# Nanobody substitutions against a Micromonospora DUF4304 domain-containing protein

Target, a DUF4304 domain-containing protein from Micromonospora: MGDVRATYRAMLRDDIAPALRALGFSSRYSLPDPESWALLGFQSSRFNTSESLTFTVNLCAVSRLVWESRRREQGHLPEKPSPRTFYGHFVWSCRLGHVMPVDKDVWWNLDEDAEAKGVASEVVAAISAYGLPSLRERL

Starting nanobody, numbered sequentially along the chain: EVQLVESGGGLVQPGRSLTLSCAASGFDFSTAEMGWYRQAPGKQRELVAAINGSNTYYADSVKGRFTISRDNAKNSIYLQMNSLRPEDTALYYCAAAGPFSDPMYWGQGTQVTVSS

Computed backbone of the complex, before any changes:
């Protein structure tokens, strides 16, 4: 395995993104809805090395009305929320592992190219079974 | 305010053991990534061990000798250092990356000196 970061980017592009589009997510992993923002995002570890990369999935949701009200008060907020940013309690946010039956902070690991497709399959299965229903509950 | 306070450093003879502790406050510890770095005089700071969720990482130079652990109830991580060598002499830093934050936080460091 040469560069696990390249493996990670390829996995997101080739294995995960198409599967999430099939589940109804847009290209930036938002679940389209006229009244709410509902998103997921991938977060790679700050402690990764060239040989080992761990990552996790963040979920967030907030009504568009609430979000726009806060943007008027806080002019630096982006057009839509980021699943990588904590905005306080007015945006629901959660790690994917905490909506899974284990109810713990779950991270996945990449060390070899052969493992990437298997890891992607596990992640997509977890999103489909637990992440997507949790986001839909917030719509 | 985020605080990381290391303790447990000292002067030890080669072959002995030390346990470093790092107490954290000011963030949600249970979802944070935590790690230990070290810096010897004249060298670059290097990652020694890290822990996120249940996953651990160790640098090749310490595998089999050092163990990182985490106690969420005490908001603490530990580094058990066995079979210490003179080459392990360094200033050891606790580091944290918040669950939704880009900045990495650092402690002040605790000195470990392995010498006869």
């Amino acid at each position: 395995m040469g560069d696990v970061r390249a493996t990670y980017r390829a996995m997101l592009r080739d294995d995960i993104a198409p599967a999430l589009r099939a589940l109804g997510f847009s290209s930036r992993y938002s679940l389209p809805d006229p009244e709410s923002w509902a998103l997921l995002g991938f977060q790679s570890s700050r402690f990764n090395t060239s040989e080992s990369l761990t990552f996790t999935v963040n979920l967030c949701a907030v009504s568009r009305l609430v979000w726009e009200s806060r943007r008027r008060e806080q002019g630096h907020l982006p057009e839509k929320p980021s699943p990588r940013t904590f905005y306080g309690h007015f945006v629901w946010s959660c790690r994917l592992g905490h909506v899974m039956p284990v109810d713990k902070d779950v991270w996945w690991n990449l060390d070899e190219d052969a493992e990437a497709k298997g890891v992607a399959s596990e992640v997509v299965a977890a999103i489909s079974a637990y992440g997507l229903p949790s986001l839909r509950e917030r719509l | 305010e985020v605080q990381l306070v290391e303790s447990g450093g000292g002067l030890v003879q080669p072959g002995r053991s030390l346990t470093l502790s790092c107490a954290a406050s000011g963030f949600d510890f249970s979802t944070a990534e935590m790690g230990w770095y070290r810096q010897a005089p004249g060298k670059q700071r290097e990652l020694v061990a890290a822990i996120n969720g249940s996953n651990t990482y160790y640098a090749d130079s310490v595998k089999g000798r050092f163990t990182i652990s985490r106690d969420n109830a005490k908001n603490s991580i530990y580094l058990q250092m066995n079979s210490l060598r003179p080459e392990d002499t360094a200033l050891y830093y606790c580091a944290a990356a918040g669950p939704f934050s880009d900045p990495m936080y650092w402690g002040q460091g605790t000195q470990v000196t392995v010498s006869s």

All structures and binding effects described here are computed, and none is measured.

## Step 1: N52S + G98P

The starting nanobody is the first reference. Its CDR2 Asn52 hydrogen-bonds to target Thr54 and rests against Trp107, while its CDR3 Gly98 grazes target Gln43. The binder bearing N52S + G98P is predicted to stick to the target better than the reference, and replaces it.

Binder Ser52 keeps the Trp107 contact without the hydrogen bond, Pro98 makes no steady contact, and binder Asn55 settles against target Thr54. Proline may stiffen CDR3 in a useful shape, but this step cannot separate the substitutions.

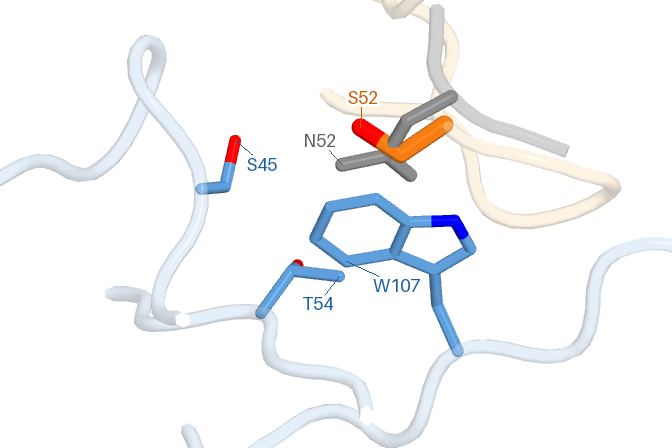
N52S beside target Ser45, Thr54 and Trp107, with the old side chain gray, the new one orange and target residues blue. These views use one predicted model apiece and draw its polar contacts as dashes; the text follows the consensus of the predictions, so the two can differ.

## Step 2: G53Y + Y57H

In CDR2, Gly53 brushes target Asp105 and Trp107, and binder Tyr57 leans on target Thr49. The G53Y + Y57H variant's predicted engagement with the target fades sharply, so the reference stays.

No reliable bound arrangement emerges. Tyrosine may not fit where glycine sits, or histidine may weaken the Thr49 contact; either could be responsible.

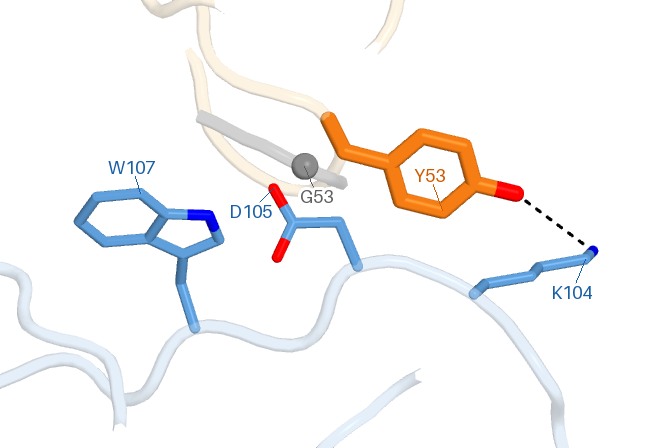
G53Y with target Lys104, Asp105 and Trp107.

## Step 3: T31I

In the reference, CDR1 Thr31 has only glancing contact with target Arg95, His98 and Asp105. Once T31I is made, the modelled interaction is strengthened, and this variant becomes the reference.

Ile31 lies against Arg95 and Asp105, and its backbone hydrogen-bonds to Arg95. The larger nonpolar side chain probably covers the carbon portions of these charged residues better than threonine does.

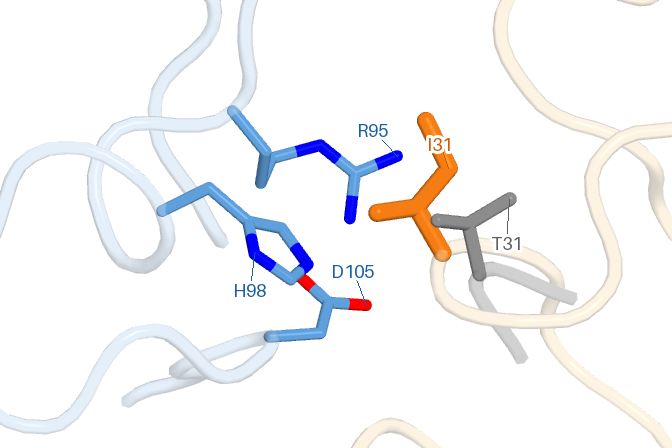
T31I with target Arg95, His98 and Asp105.

## Step 4: M34S + D102S

CDR1 Met34 skims target Phe47, and CDR3 Asp102 hydrogen-bonds through its backbone to target Arg46. The complex with the M34S + D102S variant is predicted to be less tight than the reference complex, and the pair is dropped.

Both serines keep those contacts. Binder Ser101 gains a hydrogen bond to the backbone of target Arg84, while binder Ile31 loses its packing against Arg95. Removing methionine may loosen support for CDR1, or removing a negative charge may reduce attraction to Arg46, but neither effect is isolated.

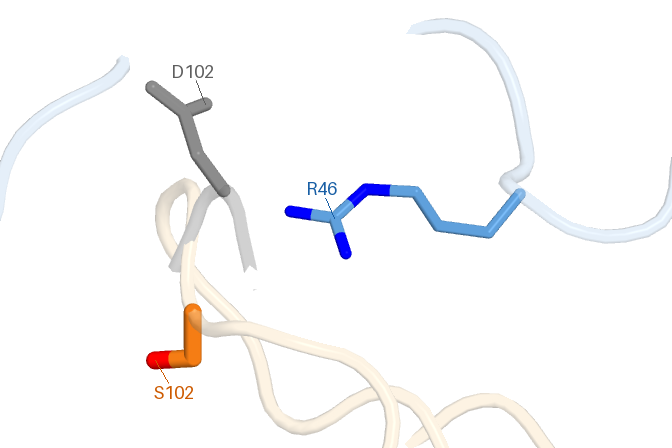
D102S with target Arg46.

## Step 5: N55G

CDR2 Asn55 sits against target Thr54. The binder bearing N55G is expected to stick worse than the reference, which is retained.

Gly55 has no lasting contact with the target. The likely cost is the lost packing against Thr54, perhaps along with a more flexible loop.

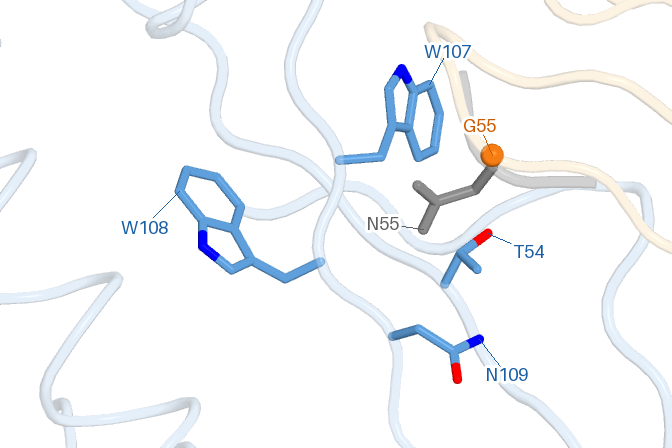
N55G with target Thr54, Trp107, Trp108 and Asn109.

## Step 6: G35L

CDR1 Gly35 lies just within reach of target Phe47. The G35L variant's computed engagement falls steeply, and the reference is unchanged.

The variant cannot be placed on the target with confidence. In the reference, binder side chains including Tyr37, Leu47 and Ala50 surround Phe47, so leucine plausibly fills space that the ring needs.

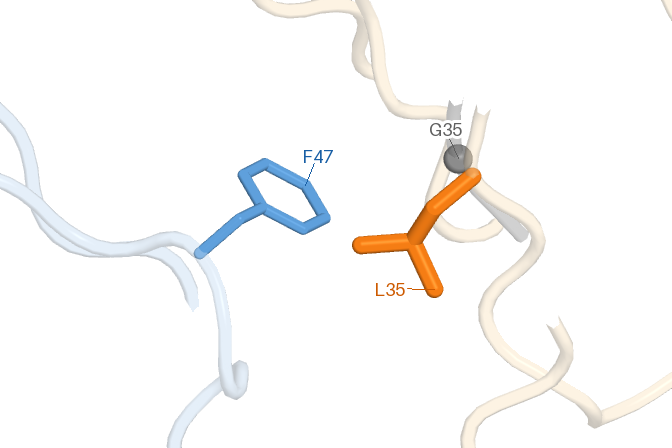
G35L with target Phe47.

## Step 7: N55Y

Tyrosine replaces binder Asn55, the residue resting on target Thr54. Once N55Y is made, the predicted interaction is preserved at about the reference level, and the substitution is not carried forward.

Tyr55 contacts target Thr54 and Asn109 and hydrogen-bonds to target Ser52 and Asn109. The new bonds may only repay the cost of stripping water from these polar groups.

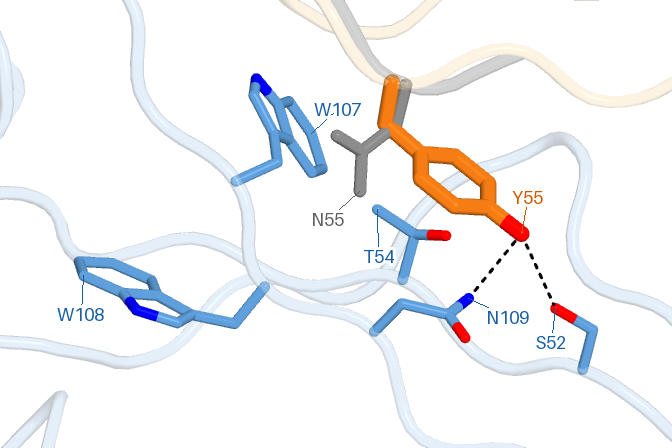
N55Y with target Ser52, Thr54, Trp107, Trp108 and Asn109.

## Step 8: N55W

Binder Asn55, next to target Thr54, now becomes tryptophan. The complex with the N55W variant is computed to be about as tight as with the reference, which stays.

Trp55 spreads over target Thr54, Trp107 and Asn109 and hydrogen-bonds to the Trp107 backbone. These contacts do not explain why the wider footprint brings no gain.

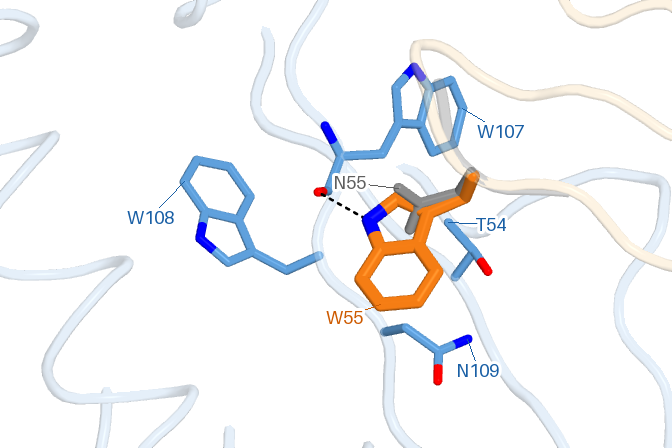
N55W with target Thr54, Trp107, Trp108 and Asn109.

## Step 9: E33M + P103E

CDR1 Glu33 hydrogen-bonds to target Ser45 and the Arg46 backbone while nestling among Ser45, Phe47 and Trp107. CDR3 Pro103 only grazes Arg46. The binder bearing E33M + P103E is predicted to stick far worse than the reference and is set aside.

Its position on the target is uncertain. Methionine cannot reproduce glutamate's hydrogen bonds, which is a plausible cause, though losing proline could also disturb CDR3.

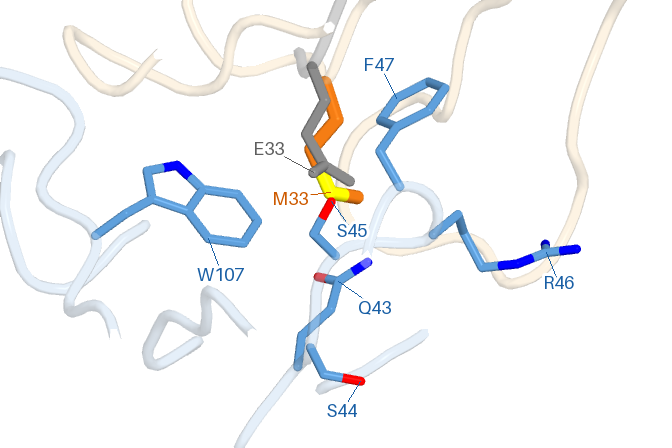
E33M with target Gln43, Ser44, Ser45, Arg46, Phe47 and Trp107.

## Step 10: N55F

Phenylalanine takes the place of binder Asn55, which contacts target Thr54. The N55F variant's predicted engagement remains roughly steady, so the reference keeps asparagine.

Phe55 meets target Thr54, Trp107, Trp108 and Asn109. As with tyrosine and tryptophan, extending a ring across this surface appears to offer little net benefit.

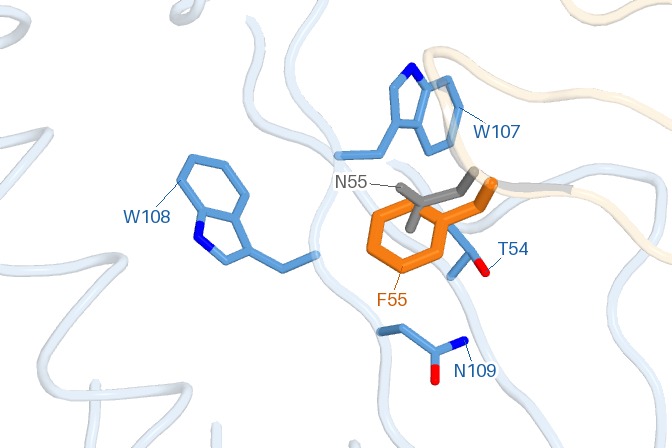
N55F with target Thr54, Trp107, Trp108 and Asn109.

## Step 11: N55V

Binder Asn55, still against target Thr54, changes to valine. Once N55V is made, the computed interaction is strengthened, and Val55 enters the reference.

Val55 touches both Thr54 and Trp107 of the target. Phenylalanine and tryptophan also reach both, so contact alone is not the explanation. A compact, beta-branched side chain may fit more snugly or hold the loop steadier.

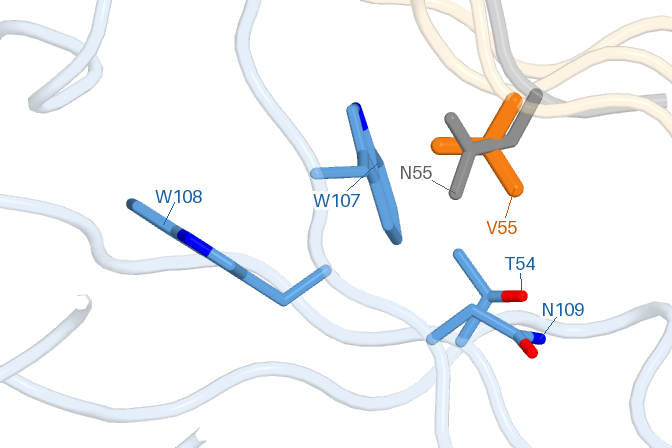
N55V with target Thr54, Trp107, Trp108 and Asn109.

## Step 12: E33W

Binder Glu33 hydrogen-bonds to target Ser45 and the Arg46 backbone, flanked by Phe47 and Trp107. The complex with the E33W variant is predicted to be far less tight, and the reference stands.

No dependable binding geometry results. Tryptophan probably both forfeits the carboxylate's hydrogen bonds and crowds the site. This single substitution shows that position 33 is sensitive on its own.

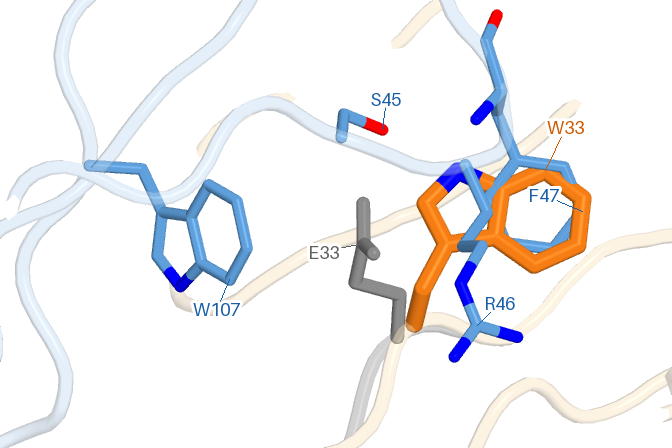
E33W, overlaid on the earlier design's pose, with target Ser45, Arg46, Phe47 and Trp107.

## Step 13: G35F

Binder Gly35, in faint contact with target Phe47, becomes phenylalanine. The binder bearing G35F is expected to stick far worse than the reference, so glycine stays.

Phe35 only brushes target Arg46 and Phe47, while binder Glu33, Ala50 and Ala97 all lose their packing against Phe47. Together with G35L, this suggests that bulk here displaces the target's ring from its pocket.

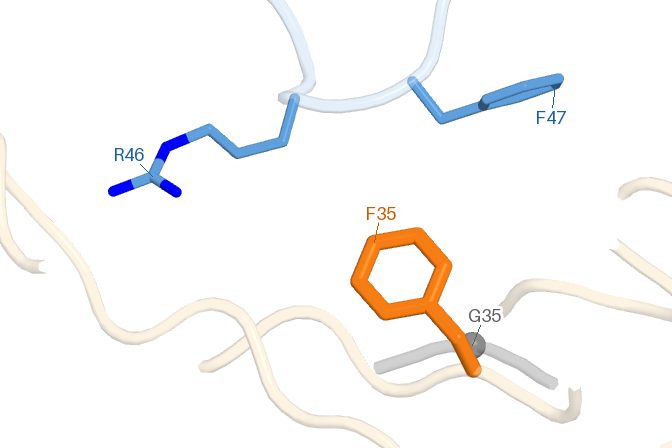
G35F with target Arg46 and Phe47.

## Step 14: S54E

CDR2 Ser54 makes marginal contact with target Asp105. The S54E variant's modelled engagement intensifies, and it becomes the reference.

Binder Glu54 forms a salt bridge with target Lys104. Glutamate supplies the reach and negative charge that serine lacks, which apparently outweighs a lost contact between binder Ala97 and target Phe47.

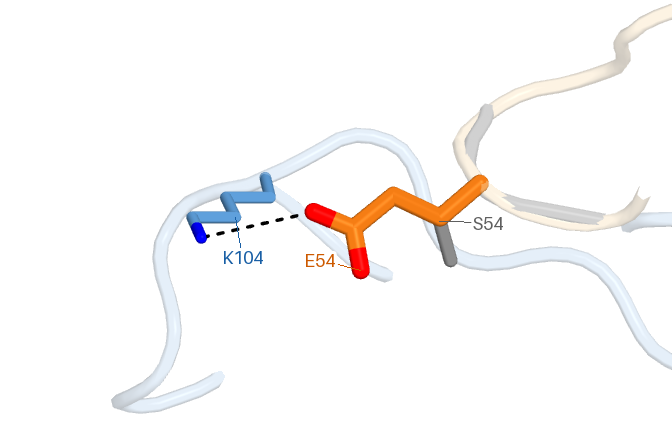
S54E with target Lys104.

## Step 15: G53D

Binder Gly53 lightly contacts target Asp105 and Trp107. Once G53D is made, the predicted interaction is severely undermined, and the reference is kept.

There is no trustworthy pose to inspect. Repulsion from Asp105 may contribute, but the variant containing neutral Tyr53 also fares badly, albeit with a second substitution. A need for glycine's small size or backbone freedom would fit both results.

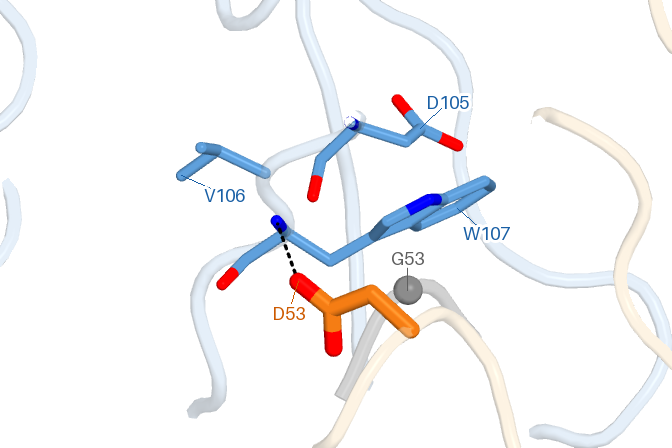
G53D with target Asp105, Val106 and Trp107.

## Step 16: S52N

Binder Ser52, which rests against target Trp107, returns to the starting asparagine. The complex with the S52N variant is predicted to be about as tight as with the reference, so serine remains.

Asn52 hydrogen-bonds to target Ser45 and contacts Thr54 and Trp107. Binder Glu33 adds a hydrogen bond to target Gln43 and contact with Arg46, without net benefit. Since either residue serves at position 52, the gain in step 1 probably owes more to G98P, although the surrounding sequence now differs.

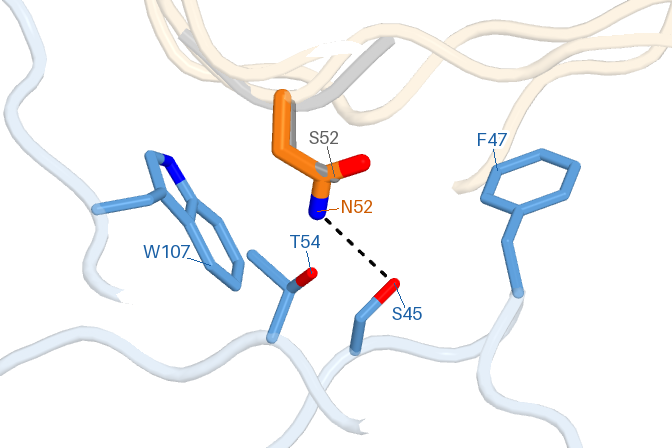
S52N with target Ser45, Phe47, Thr54 and Trp107.

## Final design: T31I + N52S + S54E + N55V + G98P

The best design overall is the reference from step 14. It is predicted to bind far better than the start, and its interface is modelled with confidence.

Final sequence: EVQLVESGGGLVQPGRSLTLSCAASGFDFSIAEMGWYRQAPGKQRELVAAISGEVTYYADSVKGRFTISRDNAKNSIYLQMNSLRPEDTALYYCAAAPPFSDPMYWGQGTQVTVSS

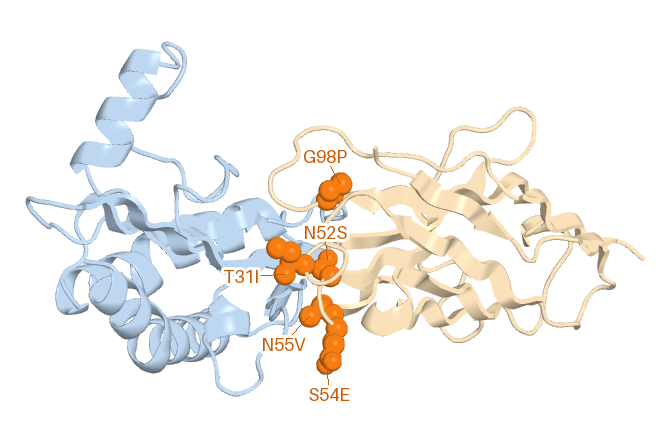
The whole final complex, with the target pale blue, the binder pale orange and side chains that differ from the start as orange spheres.

## What the target wants from a binder

The predictions favor an open pocket for target Phe47, lined by binder Tyr37, Leu47, Ala50, Ala95 and Met104, with Gly35 apparently leaving room for the ring. Beside it they favor binder Glu33, hydrogen-bonded to target Ser45 and the Arg46 backbone. In CDR3, Phe100 covers target Arg84, Thr85 and Phe86, while binder Ala97, Met104 and the Asp102 backbone meet Arg46. None of these CDR3 contacts is tested alone.

Around this core, predicted binding benefits from nonpolar isoleucine at binder position 31 against target Arg95 and Asp105, acidic glutamate at 54 facing target Lys104, and compact valine at 55 against target Thr54 and Trp107. Proline at 98 probably helps through loop shape, and position 52 accepts serine or asparagine.

The predictions argue against bulk at binder position 35, replacing Gly53, exchanging Glu33 for a hydrophobic residue, or removing the side chain at 55. Aromatic rings at 55 add contacts without improving predicted binding, so fit seems to matter more there than the area covered.